User: I am looking at a nanobody designed against the small subunit of exodeoxyribonuclease VII from Candidatus Saccharibacteria.

Target: MSKEHKTINEQMAQLQELVGWFEGDDFEIEQALDKYAEAEKLARDIQVQLTEYKNQITVLKKRFDQTDL

Starting nanobody: QVKLEESGGGSVQTGGSLRLTCAASGRLSSSSIIGWFRQAPGKEREFVSGIGLRGSAKGYADSVKGRFTISRDNAKNTVDLQMNSLKPEDTAIYYCAAIAVVTIDGIRVPAMYWGQGTQVTVSS

Structure prediction before any mutation:
Amino acid sequence: MSKEHKTINEQMAQLQELVGWFEGDDFEIEQALDKYAEAEKLARDIQVQLTEYKNQITVLKKRFDQTDL
Amino acid sequence: QVKLEESGGGSVQTGGSLRLTCAASGRLSSSSIIGWFRQAPGKEREFVSGIGLRGSAKGYADSVKGRFTISRDNAKNTVDLQMNSLKPEDTAIYYCAAIAVVTIDGIRVPAMYWGQGTQVTVSS
């Protein structure tokens, strides 16, 4: 089985690389919108995954609280 | 308070010149990129010009190359667009835009900011 998947850590590393491009001194301005769109999509994907983990933690806490009852 | 404020718009005849100024406040004054977009009625917003923080990286759309000059003054926190040899096709609302790196929930991300726009009208 050969499937490519990315962890949040891998996506964060990619986002940090794109952020570095914007903080650099020697870049091509004409590429800025494409780089921004790539970074924005990556940040959105990360935020979706973080929200999913937060929701899973909330559900688990609700189960433990109900079990203690 | 963070914002981008455009000024210098107006009406000119074909062949005339205008100078637009974008004043960046707060964190936007050190934005990685500040630039200009324009939108003519019924058309999509298009890139015009952009300039990096140190002022050495500059870019222009092909349609304005040689006629427009972008500059950045970090002491005044302004970006200027000198528009020469204006044509009726340059008529549009011109928007200042900035890309700055910000931190949201511990995550560094680029964010795009827009001014409210200034009208440029070039008559025949």
């Amino acid at each position: 089985m050969s499937k490519e998947h990315k962890t949040i850590n891998e996506q964060m590393a990619q986002l940090q690389e794109l952020v570095g491009w914007f903080e650099g001194d020697d870049f091509e301005i004409e590429q800025a919108l494409d780089k921004y769109a790539e970074a924005e999509k990556l940040a959105r994907d990360i935020q979706v995954q973080l929200t999913e983990y937060k929701n899973q933690i909330t559900v688990l806490k609700k189960r433990f609280d109900q079990t203690d009852l | 308070q963070v914002k981008l404020e455009e000024s210098g718009g107006g009406s000119v005849q074909t062949g005339g010149s205008l100078r637009l100024t974008c004043a960046a406040s707060g964190r936007l004054s050190s934005s990685s990129i500040i630039g200009w977009f324009r939108q003519a009625p019924g058309k999509e917003r298009e890139f015009v010009s952009g300039i990096g923080l140190r002022g050495s990286a500059k870019g222009y759309a092909d349609s304005v190359k040689g006629r427009f000059t972008i500059s950045r003054d970090n002491a005044k926190n302004t970006v200027d667009l000198q528009m020469n040899s204006l044509k009726p096709e340059d008529t549009a609302i011109y928007y200042c835009a900035a890309i700055a790196v910000v931190t949201i929930d511990g995550i560094r991300v680029p964010a795009m900011y827009w001014g409210q726009g200034t009208q440029v009208t070039v008559s025949s």

How does it sit?

Expert: Largely against the target's helices. With each chain numbered sequentially, without antibody numbering, the nanobody's I33, I99 and P110 gather around target F22, and its framework residues F37 and F47 meet target L33 and I29. Its R54 and R108 form salt bridges with target D25 and E23. All structures here are computed, and every effect on binding is a judgment from a model's rating of the interface, not a measurement.

User: What does the replacement I33T do to this nanobody, taking it as our template?

Expert: I33, in CDR1, rests against target F22, F27 and I29. With threonine, the modelled interface deteriorates. T33 keeps F27 and I29, but both it and the nanobody's S32 stop packing against F22. A hydroxyl probably suits this greasy patch poorly.

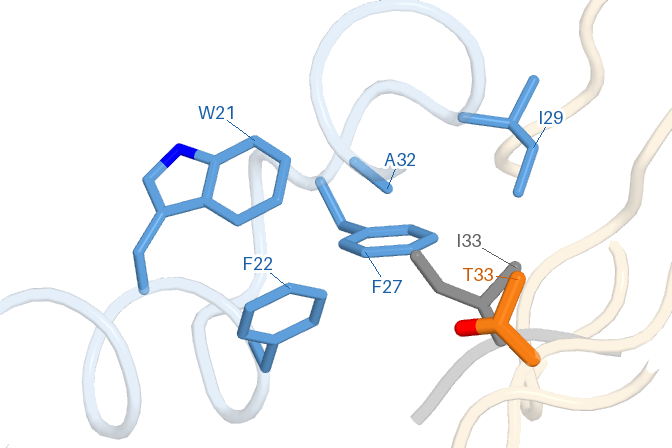
I33T near target F22, F27 and I29, with the old side chain gray, the new one orange and target residues blue. Dashes in these pictures mark polar contacts in a single prediction; only those that persist from model to model count as bonds in the text.

User: What about G50N/G52L in CDR2?

Expert: Both glycines graze target I29, and G52 also brushes F27. The pair ranks worse. L52 packs against target F27 and N50 skims it, while the nanobody's S32 and I33 lose hold of F22. The added bulk may displace CDR1, though neither replacement can be singled out.

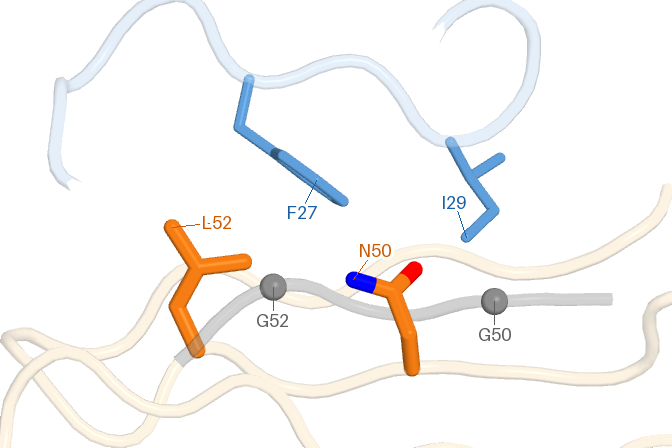
G50N/G52L beside target F27 and I29.

User: And A57G/P110N?

Expert: A57, in CDR2, touches target F27 and I29, while P110, in CDR3, lies against F22, Y36 and A39. This variant is predicted to bind more weakly. G57 hardly reaches F27, and N110 trades A39 for V19. Both replacements reduce nonpolar character and loosen the backbone, so either could be responsible.

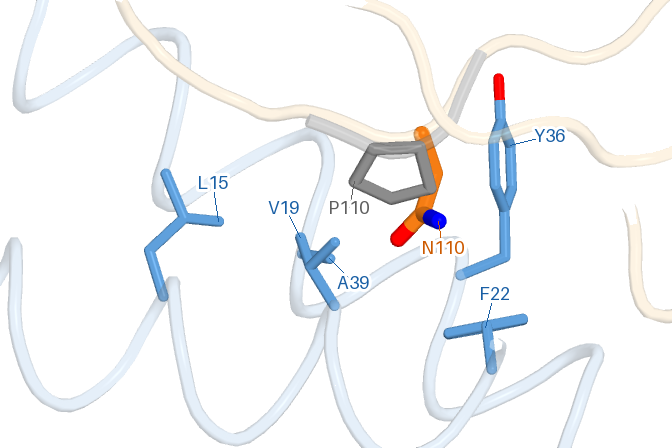
P110N among target V19, F22, Y36 and A39.

User: How does G52R fare?

Expert: G52 has only its glancing contact with target F27 and I29. With arginine the design ranks better and becomes the template. R52 packs on F27 and hydrogen-bonds to the backbone of target F22 and G24, where a helix gives way to a loop. The nanobody's R54 and R108 also gain hydrogen bonds, although S32 lets go of F22. Helix ends often expose carbonyl oxygens, which likely suit arginine's long reach and multiple donors.

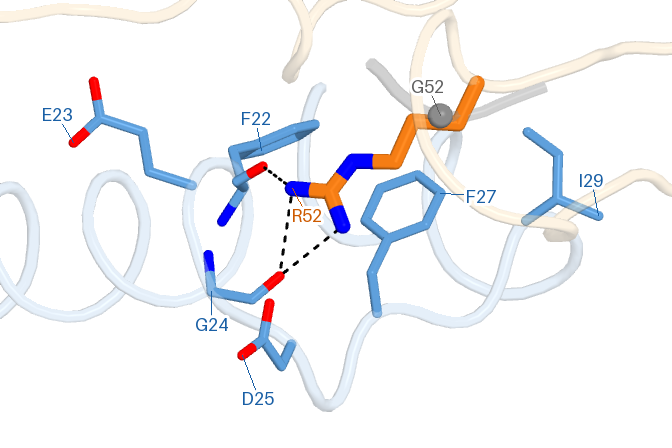
G52R beside target F22, G24 and F27.

User: What happens with G50K/I107L on that template?

Expert: G50 skims target I29, and I107, in CDR3, touches M12. The modelled interface deteriorates. Yet K50 packs on I29 and bonds to its backbone, and L107 adds target L15 and I46. These richer contacts do not explain the result.

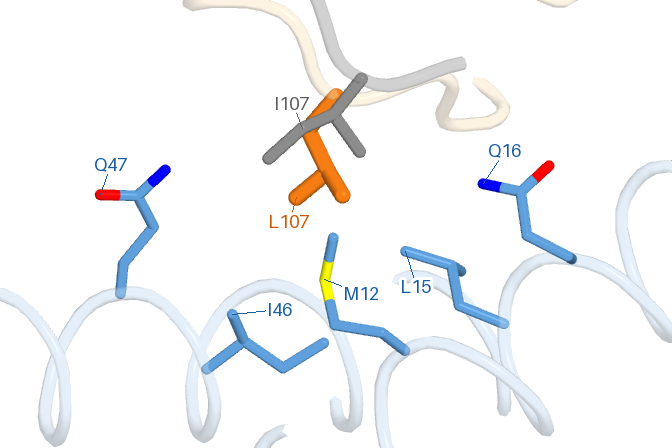
I107L near target M12, L15 and I46.

User: What does R52Y do?

Expert: R52 holds the backbone of target F22 and G24 and leans on F27. Tyrosine ranks far worse. It preserves the F27 packing but neither hydrogen bond, and the nanobody's R54 loses its links to target G24 and D25. Packing alone apparently cannot replace the polar network.

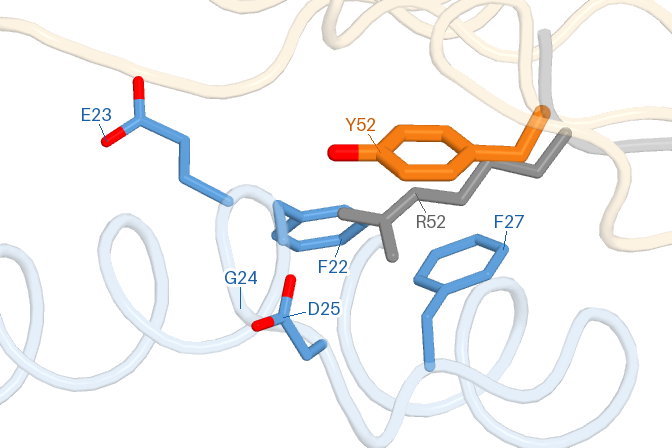
R52Y beside target F22, G24, D25 and F27.

User: And R52N?

Expert: The same arginine goes, with its two backbone bonds and F27 contact, and predicted binding is far weaker. N52 merely grazes target I29, and a new bond from the nanobody's S56 to target D25 does not compensate. Asparagine can donate hydrogen bonds but is probably too short here.

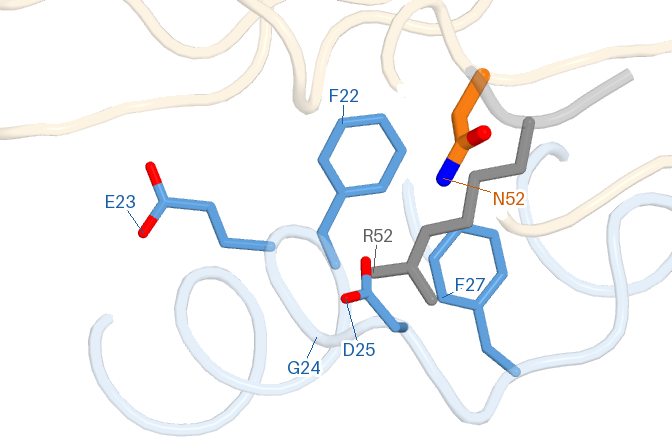
R52N near target F22, G24 and F27.

User: What about V101I in CDR3?

Expert: V101 sits against target V19 and E23. The modelled interface improves, so I101 joins R52 in the template. Isoleucine keeps both contacts and also reaches F22. Its extra carbon plausibly fills space along the helix, outweighing a lost bond between the nanobody's R54 and target G24.

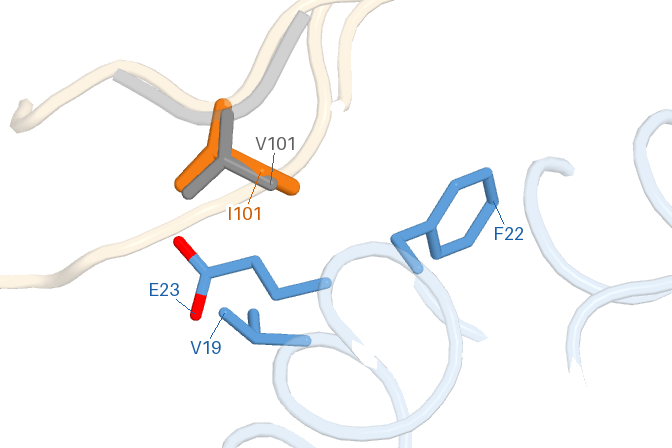
V101I against target V19, F22 and E23.

User: How does I33V compare?

Expert: I33 still touches target F22, F27 and I29. The ranking is essentially unchanged, and the template keeps isoleucine. V33 contacts only F27, while the nanobody's M112 picks up target L33. Since valine and threonine both give up F22, threonine's earlier cost may reflect polarity more than size, though the templates differ.

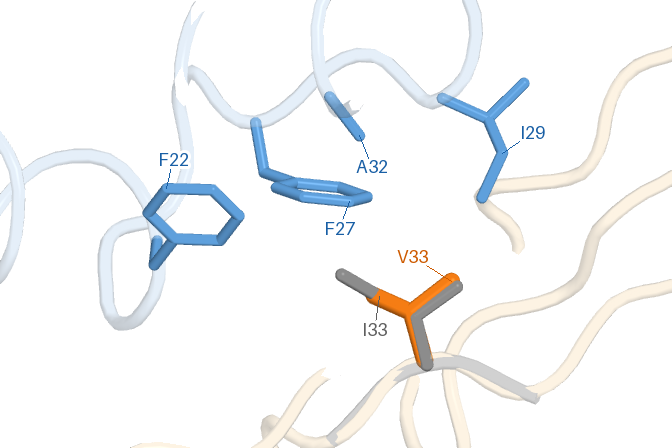
I33V near target F22, F27 and I29.

User: What does R52N do now that I101 is present?

Expert: R52 again starts out bonded to the backbone of target F22 and G24 and resting on F27. The design ranks worse, though less sharply than before. N52 reaches F27 this time but makes neither bond, again suggesting that those bonds matter.

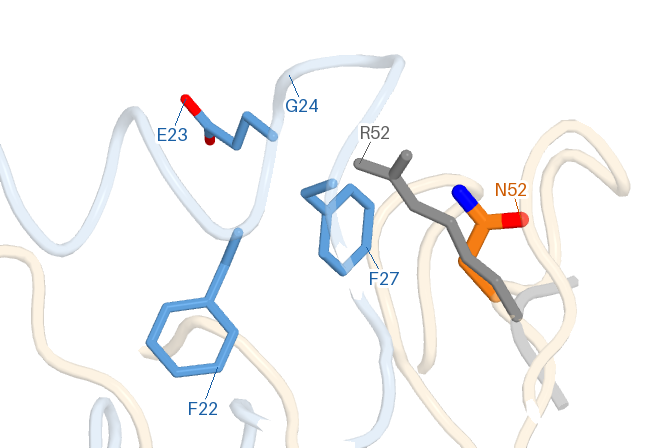
R52N in the I101 template, near target F22, G24 and F27.

User: And M112W?

Expert: M112, in CDR3, lies against target Y36. With tryptophan, the modelled interface deteriorates greatly. W112 packs on L33 and Y36 and hydrogen-bonds to Y36, but the nanobody's I33 loses target F22 and its A57 loses F27. The rigid ring may lever the other loops out of place.

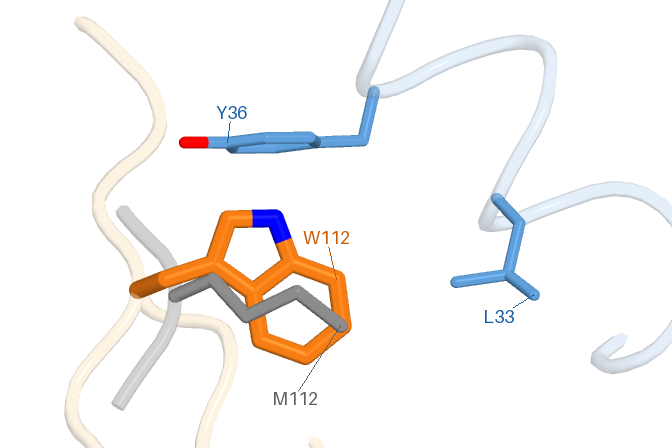
M112W against target L33 and Y36.

User: What about R54K?

Expert: R54, in CDR2, bonds to the backbone of target E23 and forms a salt bridge with D25. Predicted binding stays about level, and the template retains arginine. K54 keeps the backbone bond without the bridge, so that bridge seems dispensable here.

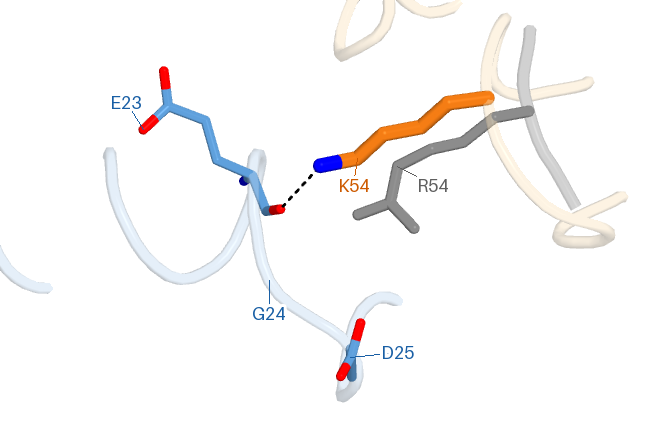
R54K near target E23 and D25.

User: How does I33V/V109Q fare?

Expert: I33 contacts target F22, F27 and I29, and V109, in CDR3, touches L15. The pair is predicted to bind more tightly, and both enter the template. V33 keeps only F27, Q109 stays on L15, and the nanobody's F47 regains target I29. Because I33V alone is neutral on the same template, the gain probably comes from Q109 or the combination. The contacts offer no clear reason.

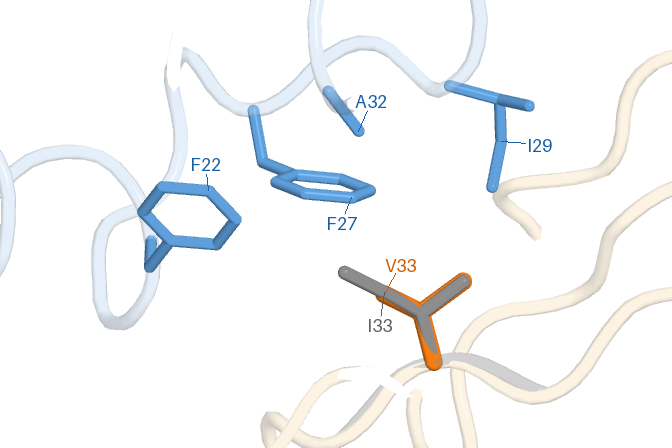
I33V, one replacement of the pair, near target F22, F27 and I29.

User: What happens with R52F/R108E?

Expert: R52 now bonds to the backbone of target F22, E23 and G24 and rests on F27. R108, in CDR3, has a salt bridge to E23 and a backbone hydrogen bond with Q16. This round ranks far worse. F52 retains only F27, while E108 touches V19 and brings negative charge close to E23. Lost bonds and repulsion could both contribute, in unknown shares.

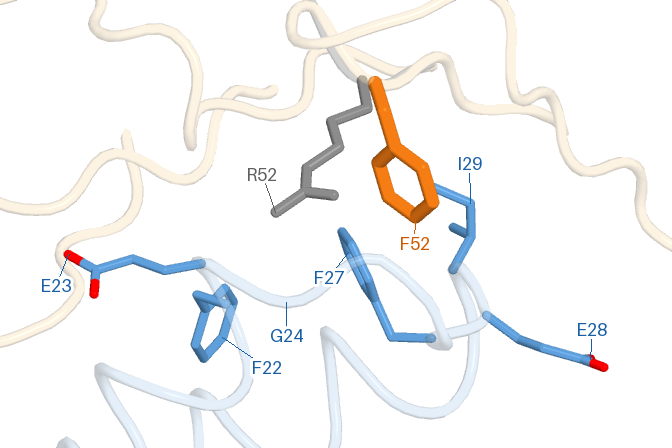
R52F beside target F22, E23, G24 and F27.

User: And G50T alone?

Expert: G50 lightly brushes target I29. The modelled interface deteriorates. T50 packs on I29, but the nanobody's F47 loses that contact and R52 loses its bond to target E23. A side chain here seems to disturb its neighbours, which fits the earlier pairs that replace G50.

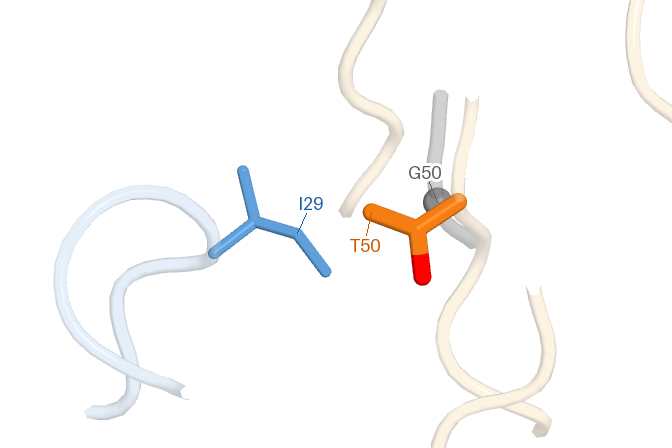
G50T beside target I29.

User: What about G50R/R54S?

Expert: G50 skims target I29, while R54 engages D25 and the E23 backbone. Weaker binding is predicted. R50 settles on target F27, R52 loses both F27 and its E23 bond, and S54 finds no lasting partner. The nanobody's F37 also leaves target L33. Crowding at position 50, shortening at 54, or both may be responsible.

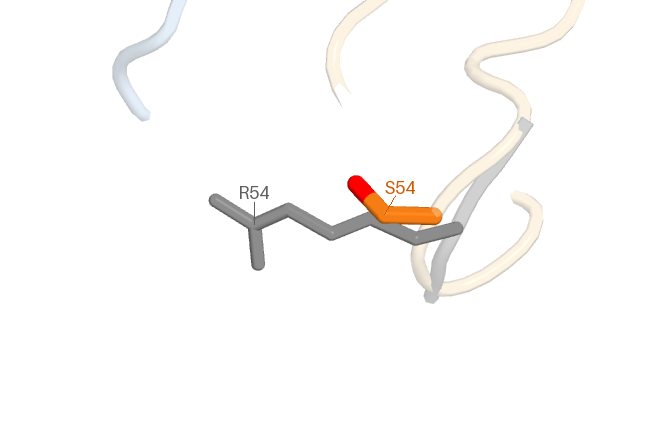
R54S, with the old nanobody overlaid on the new pose and no target residue near enough to draw.

User: Which design comes out best overall?

Expert: The one carrying I33V/G52R/V101I/V109Q. It ranks far better than the start, and its predicted interface is confident.

Final nanobody: QVKLEESGGGSVQTGGSLRLTCAASGRLSSSSVIGWFRQAPGKEREFVSGIRLRGSAKGYADSVKGRFTISRDNAKNTVDLQMNSLKPEDTAIYYCAAIAIVTIDGIRQPAMYWGQGTQVTVSS

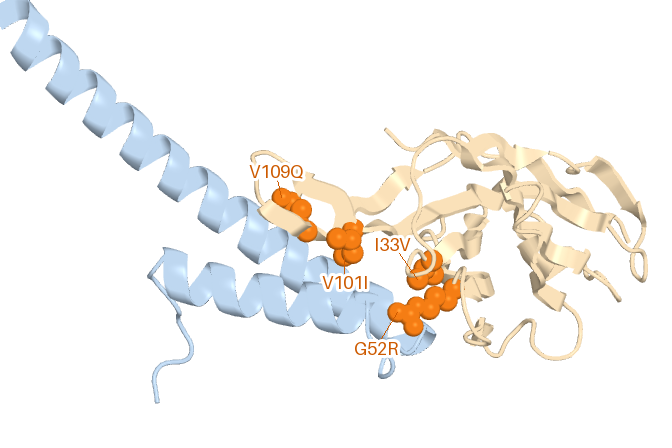
The final complex, with the target pale blue, the nanobody pale orange and side chains that differ from the start as orange spheres.

User: So what does this target want from a binder?

Expert: The predictions favor hydrogen-bond donors at the helix end around target F22, E23 and G24, with nonpolar packing alongside. On the nanobody, the clearest preference is arginine at 52, which reaches that backbone while resting on target F27. Position 54 accepts arginine or lysine, and R108 complements target E23.

For packing, they favor isoleucine at 101 against target V19 and F22, isoleucine or valine at 33 against F27, and methionine over tryptophan at 112 against L33 and Y36. Glutamine at 109, beside target L15, is supported only together with V33. The nanobody's A57, I107 and P110 supply further packing, though none is tested alone.

The predictions argue against short or aromatic residues at 52, threonine at 33, enlarging G50 and, less certainly, an acid at 108. Extra contacts at one position are a poor guide when neighbouring residues lose theirs.